Q: The target is bacterial ferrous iron transport protein A: MNRLTNVKAGKRAVLVSIDGGRCAEMRLAEMGFLPGVEIQVINNSGIGPLTVNIKGTKMALGHGLARKILVKEEQQCLK

The starting antibody Fv, numbered sequentially along each chain, is: VH: QVQLKESGPGILQPSQTLSLTCSFSGFSLSEDVLGVSWIRQPSGKGLEWLAHIYAEDDKYYNPSLKSRLKISKDTSNNQVFLKITSVDTADTATYYCVQYSLGYWGQGTSVTVSS VL: DIVLTQSPGSLAVSLGQRATISCRASESVVRLGFKYMHWYQQKPGQPPKLLIYRASYSQSGIPDRFSGSGSRTDFTLTINPVEADDVATYYCQQDKNYPYTFGAGTKLEIK

In silico complex, binder last:
């Protein structure tokens, strides 16, 4: 598993967990970050907000929230 | 690579305060770690969670030990601390610090409370 | 507190066979679709080692023969095929609610 902030642009990942307490879980769940959801990282400069695609919607995600998201990166040979 | 190491007194007497230190490397509470837990295991018995501290300094304790526990951290020195006041022989165990989110455990430190 | 009941307490399995370990929680360990159940392996003289995270996700470096499943209150760790290196005690653990709690453990032996 890896933090969403460490996933390079152009990669896809599946959300496994949110590690930041109940408040962070609820905030991210309201934005659509739920178990098993696929996240495509569109832009990740490493020092600022990430741009991601989730369920067909693009959004900017602050680095502080994004680092609380644990994902499993999808292998390219699976698709 | 992620490493955690516990240190403690080894042996102490009932009514004393047990002071434990977790020193770690390969991650930082400010950036890469969402929390550190303390977990103990009496010899030949199961595991008991004691306390957790988040990078944001939120603290959680096992209520079965009531107010005897205090957890704290020193982020700049990569350390987490646990104090257990008024120890007795039931506190004899191996104590582990755990980088909880990714499941990295220290080797443990043995603590014996002898009467 | 969420009580975790593991069964069996001990298990003897022939090499190459399937081992199945059950963990039942006193209340649901699922919130917002997240399954707050984890599995650990512990060998004598060693700290526990995380095998399965969030009920069904393998930790990095864990062989594929370890798998987890379940939901709500009923969870299973499966080891298939069992190898000699799997002799250990296995614990389930929940972190849905404080205090975090562990099952009493299941000893796996080779018969």

A: All structures and binding effects here come from computed models of the complex, not from measurements.

Q: The first round pairs VH E56->D with VH L102->V. What happens?

A: VH E56 forms a salt bridge with target R67, while VH L102 has no steady contact. The pair is predicted to weaken binding and is dropped. No reliable pose emerges, but the shorter aspartate may struggle to reach the arginine.

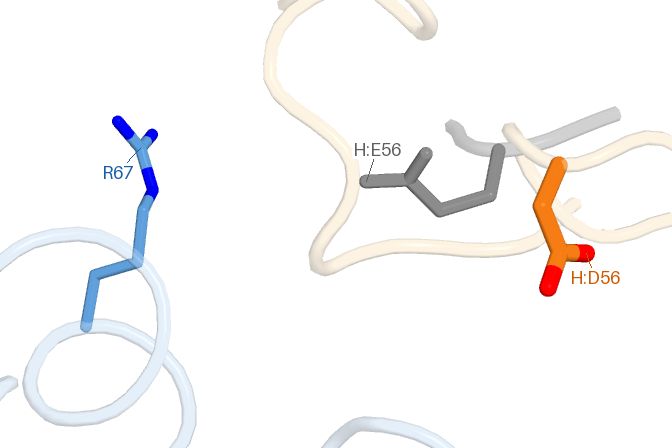
VH E56->D is shown near target R67, with the old side chain gray, the new one orange and the target blue. These views use one predicted model apiece and draw its polar contacts as dashes; a bond that most other predictions lack is treated as absent in the text.

Q: What about VH S101->R with VL L32->N?

A: VH S101 hydrogen-bonds to target D19, and VL L32 rests against target M26. This combination is computed to be unfavorable, and its placement is uncertain. Arginine could be too bulky despite its complementary charge, or asparagine too polar beside methionine.

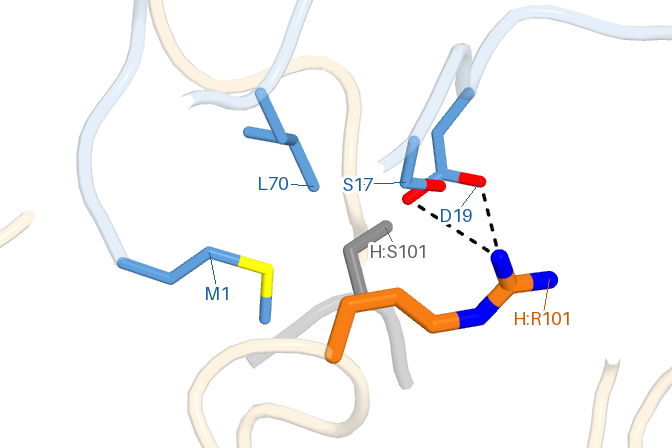
VH S101->R is shown with target M1, S17, D19 and L70.

Q: How do VH L34->K and VL Y36->L fare?

A: VH L34 lies against target R3 and D19, and VL Y36 hydrogen-bonds to target E25. The mutations are expected to hurt, so the starting design remains the current lead. The new contacts are unresolved, but lysine may repel target R3, and leucine has no hydroxyl to offer the glutamate.

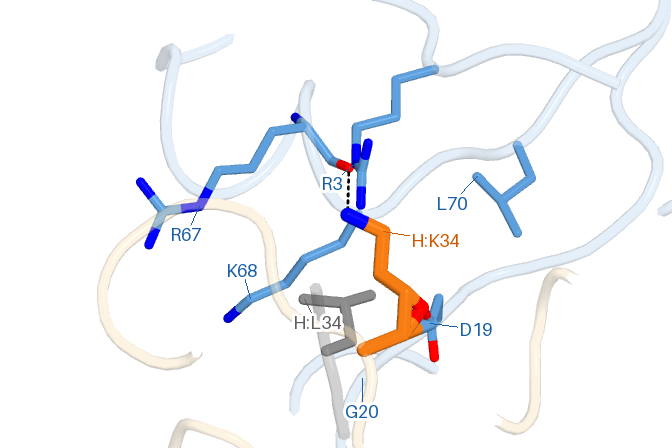
VH L34->K is shown among target R3, D19, R67 and K68.

Q: And VL Y57->W together with VL K96->Y?

A: VL Y57 touches target V16, while VL K96 only grazes target R22. The pair is predicted to strengthen binding and becomes the current lead. VL W57 spreads across target M1, V14, V16 and K72, VL Y96 makes a backbone hydrogen bond with target R22, and VL L32 meets target E25. Meanwhile, VH S101 loses target D19, and VL R54 loses its hydrogen bond to target S17. Broader aromatic packing and less positive charge near the target arginine may outweigh those losses, though neither mutation can be credited alone.

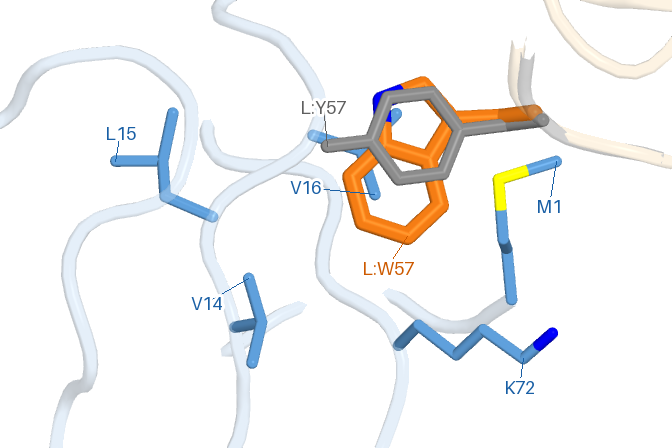
VL Y57->W is shown with target M1, V14, V16 and K72.

Q: What do VL Y53->I and VL R54->S do on that background?

A: Framework residue VL Y53 contacts target M1 and L70 and hydrogen-bonds to target D19. VL R54 touches target S17 and forms a salt bridge with the same aspartate. Predicted binding is about unchanged, and the current lead stays. VL I53 keeps only target M1, and VL S54 skims target V16 and S17. New contacts with target M1, packing from VH L102 and a hydrogen bond from VL S60 to its backbone, may compensate.

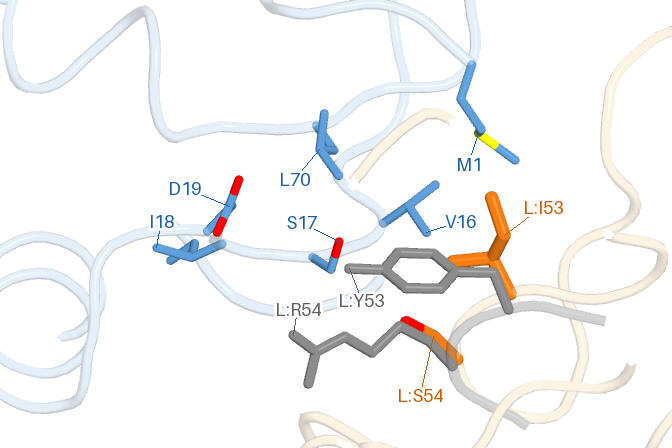
VL Y53->I and VL R54->S are shown with target M1, V16, S17, D19 and L70.

Q: What does VL Y36->L do by itself?

A: The tyrosine donates a hydrogen bond to target E25. Replacing it is predicted to diminish binding, leaving no dependable pose. This suggests that the glutamate needs a polar partner here.

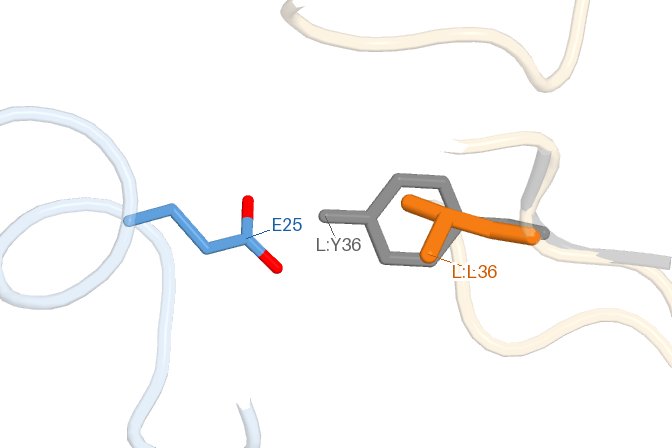
VL Y36->L is shown beside target E25.

Q: How about VL R31->W?

A: This CDR-L1 arginine forms a salt bridge with target E25 and lies against target R22 despite their like charges. Tryptophan is computed to be strongly unfavorable, and the complex cannot be placed with confidence. The salt bridge probably matters more than the repulsion, although the rigid ring may also fit poorly.

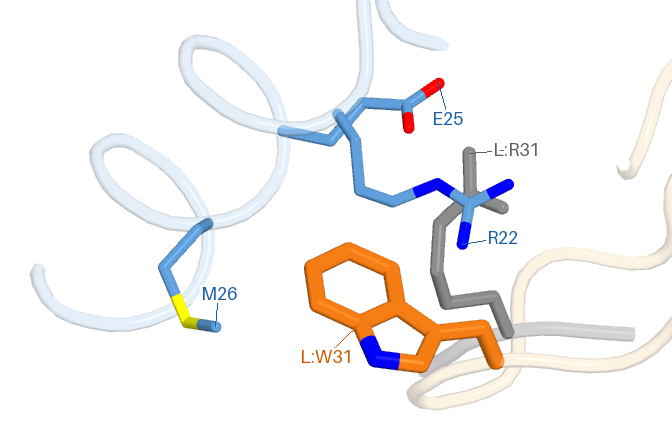
VL R31->W is shown with target R22, E25 and M26.

Q: The next round combines VH L34->V and VL Y36->N. What is predicted?

A: VH L34 touches target D19, and VL Y36 still hydrogen-bonds to target E25. The variant is far inferior by the score, with no trustworthy pose. Asparagine is polar but may be too short to reach the glutamate, and valine may reduce packing.

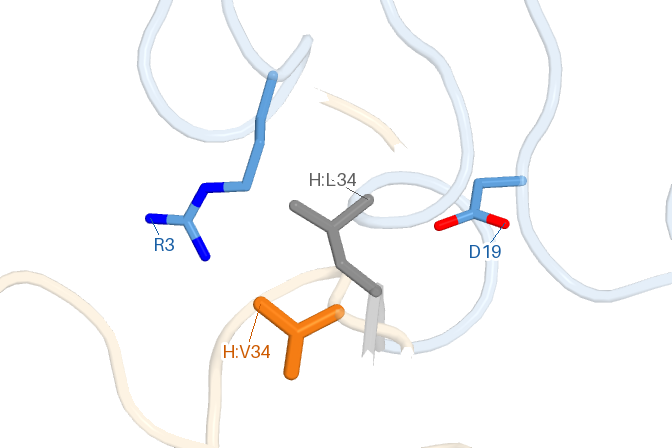
VH L34->V is shown near target R3 and D19.

Q: What follows from VL N97->P?

A: This CDR-L3 asparagine hydrogen-bonds to target R22. Proline is expected to hurt badly, and the binding geometry becomes uncertain. It cannot donate a hydrogen bond and restricts the backbone, so it may both remove the contact and distort the loop.

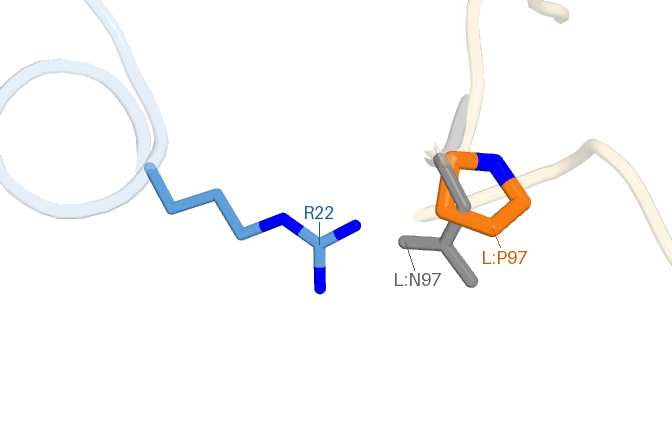
VL N97->P is shown next to target R22.

Q: What about VH Y54->E with VL Y36->K?

A: VH Y54 has no consistent partner, and VL Y36 has its hydrogen bond to target E25. Together the mutations are predicted to boost binding, and both enter the current lead. VL K36 forms a salt bridge with target E25, VL L32 regains target M26, and VH E54 makes no steady contact. Lysine plausibly supplies the reach and charge that leucine and asparagine lack, but its effect is not separated from the VH mutation.

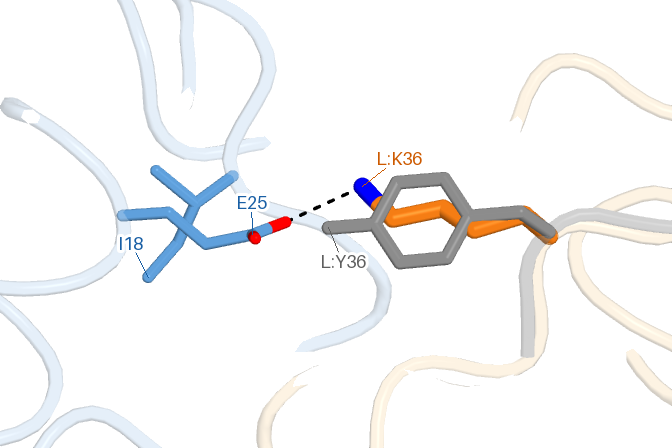
VL Y36->K is shown with target I18 and E25.

Q: How does the design respond to VL R31->N and VL Y53->W?

A: VL R31 pairs with target E25 and touches target R22. VL Y53 covers target M1, V16, S17 and L70 and hydrogen-bonds to target D19. The mutations are predicted to weaken binding sharply, and no clear pose remains. Losing the arginine's charge is a likely cause, as with VL R31->W, and losing the tyrosine hydroxyl may add to it.

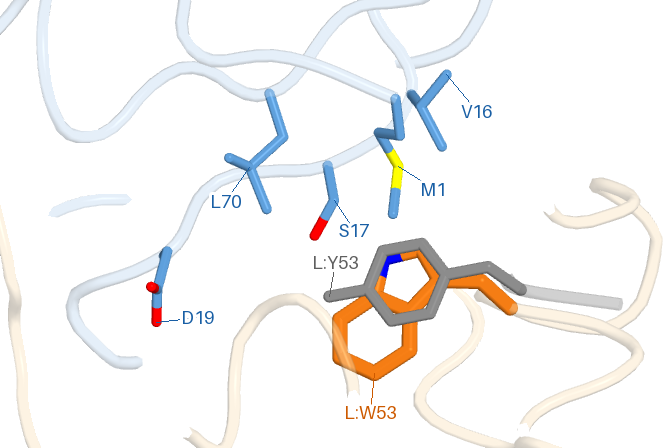
VL Y53->W is shown among target M1, V16, S17, D19 and L70.

Q: And VH L34->P with VL W57->Y?

A: VH L34 contacts target D19, while VL W57 spans target V14, V16 and K72. This variant is inferior to the current lead by the score. VH P34 keeps target D19, which VH S101 now also touches, but VL Y57 reaches only target V16, and VH V33 loses target K68. The smaller ring's reduced coverage may explain the decline, though proline could contribute.

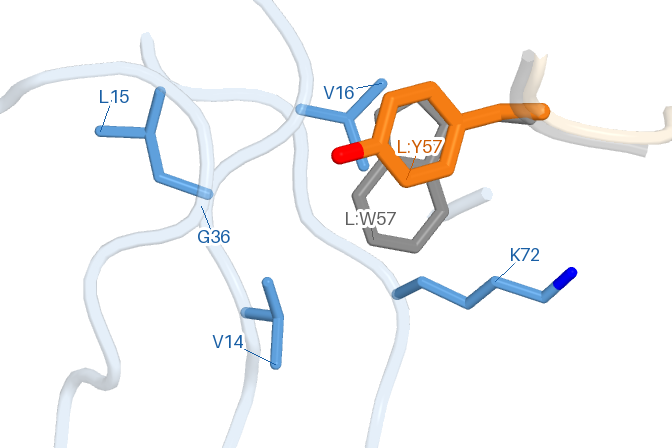
VL W57->Y is shown with target V14, V16 and K72.

Q: What comes of VL F34->L plus VL Y53->R?

A: VL F34 nestles among target L15, S17, I18, E25, L34 and P35, while VL Y53 retains its packing and its hydrogen bond to target D19. The pair is computed to be highly unfavorable and yields no convincing pose. Leucine may underfill that largely hydrophobic patch, and arginine may be a poor substitute for the tyrosine ring.

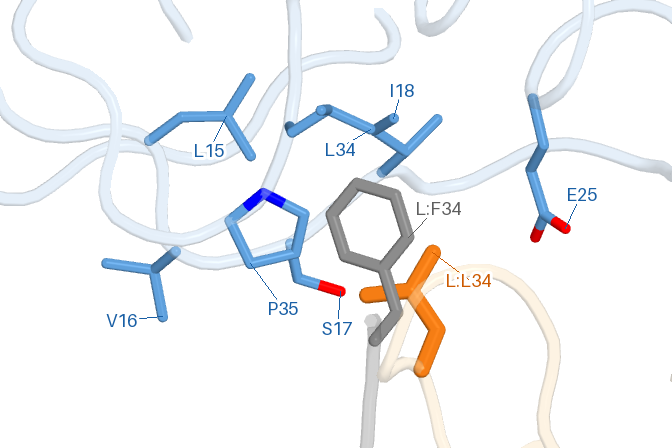
VL F34->L is shown among target L15, I18, E25, L34 and P35.

Q: What about the neighboring mutations VL G33->I and VL F34->V?

A: VL G33 brushes target P35, and VL F34 occupies the patch just described. These changes are expected to hurt greatly, with the new contacts unresolved. Valine probably fills too little space, while isoleucine may crowd the loop or prevent a backbone shape that glycine allows.

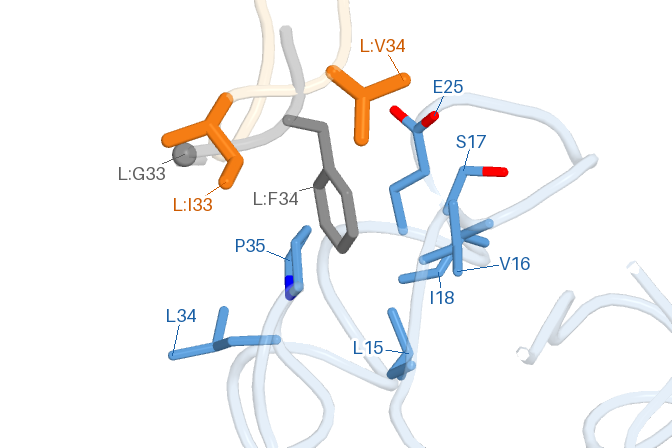
VL G33->I and VL F34->V are shown with target L15, I18, L34 and P35.

Q: What does VH A55->V do?

A: This CDR-H2 alanine makes no stable target contact. Valine is predicted to strengthen binding and joins the current lead. It settles against target R67, as does VH L34. VH E54 now touches target G20, and VH E56 forms a salt bridge with target K68, which VH V33 no longer contacts. The added nonpolar bulk probably meets the arginine's hydrocarbon stem and helps seat the loop.

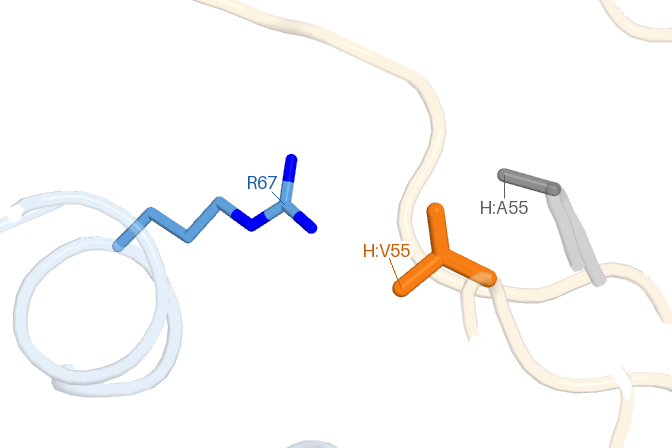
VH A55->V is shown beside target R67.

Q: How do VH S101->A and VL F34->L compare with that design?

A: VH S101 touches target D19, and VL F34 fills its usual patch. The pair is predicted to diminish binding substantially. VH A101 keeps its contact, but VL L34 retains only target E25 and P35. VL Y53 loses target D19 and L70, and VL R54 loses its salt bridge to target D19. VH E31 gains a hydrogen bond to target H63, while VL L32 and Y53 pick up target A29 and V16, respectively. The missing phenyl ring seems the likelier cause, though it is not isolated.

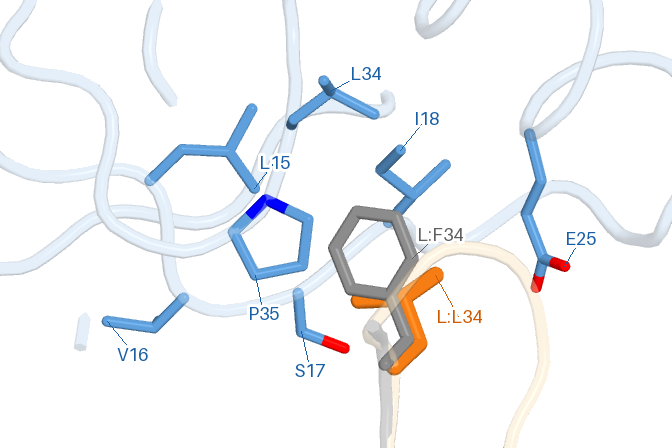
VL F34->L is shown with target L15, S17, I18, E25, L34 and P35.

Q: And VH E54->R with VL G33->I?

A: VH E54 lies against target G20, and VL G33 makes only glancing contact with target P35. The result is far inferior by the score and lacks a reliable pose. Arginine may be repelled by nearby target K68, or isoleucine may again disturb CDR-L1.

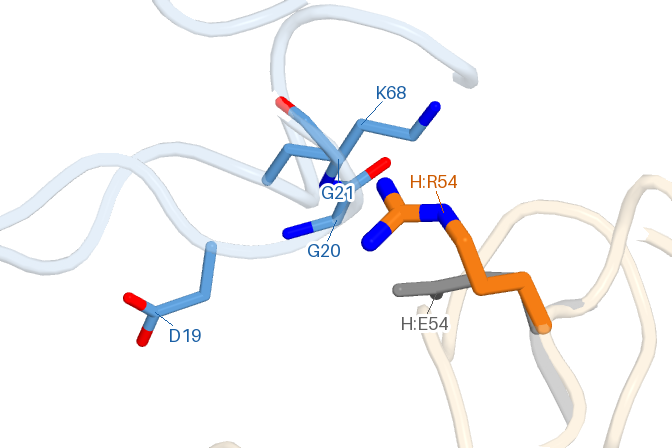
VH E54->R is laid onto the earlier design's pose, near target D19, G20, G21 and K68.

Q: Which design is best overall?

A: It is the current lead, carrying VH Y54->E and A55->V with VL Y36->K, Y57->W and K96->Y. It is far superior to the start by the score, and its interface is predicted with moderate confidence.

Its sequence is: VH: QVQLKESGPGILQPSQTLSLTCSFSGFSLSEDVLGVSWIRQPSGKGLEWLAHIEVEDDKYYNPSLKSRLKISKDTSNNQVFLKITSVDTADTATYYCVQYSLGYWGQGTSVTVSS VL: DIVLTQSPGSLAVSLGQRATISCRASESVVRLGFKKMHWYQQKPGQPPKLLIYRASWSQSGIPDRFSGSGSRTDFTLTINPVEADDVATYYCQQDYNYPYTFGAGTKLEIK

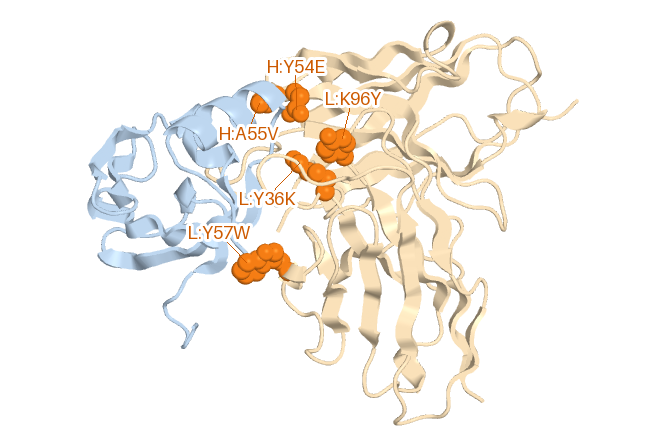
The final complex is shown with the target pale blue, the binder pale orange and the side chains that differ from the start as orange spheres.

Q: What does this target want from a binder?

A: The predictions favor an interface centered on VL. Long, positive side chains at VL 31 and 36 pair with target E25. Phenylalanine at VL 34 fills the patch around target L15, I18, L34 and P35, and tryptophan at VL 57 covers target V14 and V16. VL Y96 and N97 hydrogen-bond with target R22. On VH, the models favor valine at 55 against target R67, with acidic VH D32 and E56 pairing with target R67 and K68. VL 53 and 54 appear more tolerant, at least of isoleucine and serine together.

The predictions disfavor losing the charge at VL 31, leucine at VL 36 and proline at VL 97. They also argue against shrinking VL F34 or W57 and enlarging VL G33, although that evidence comes only from paired mutations.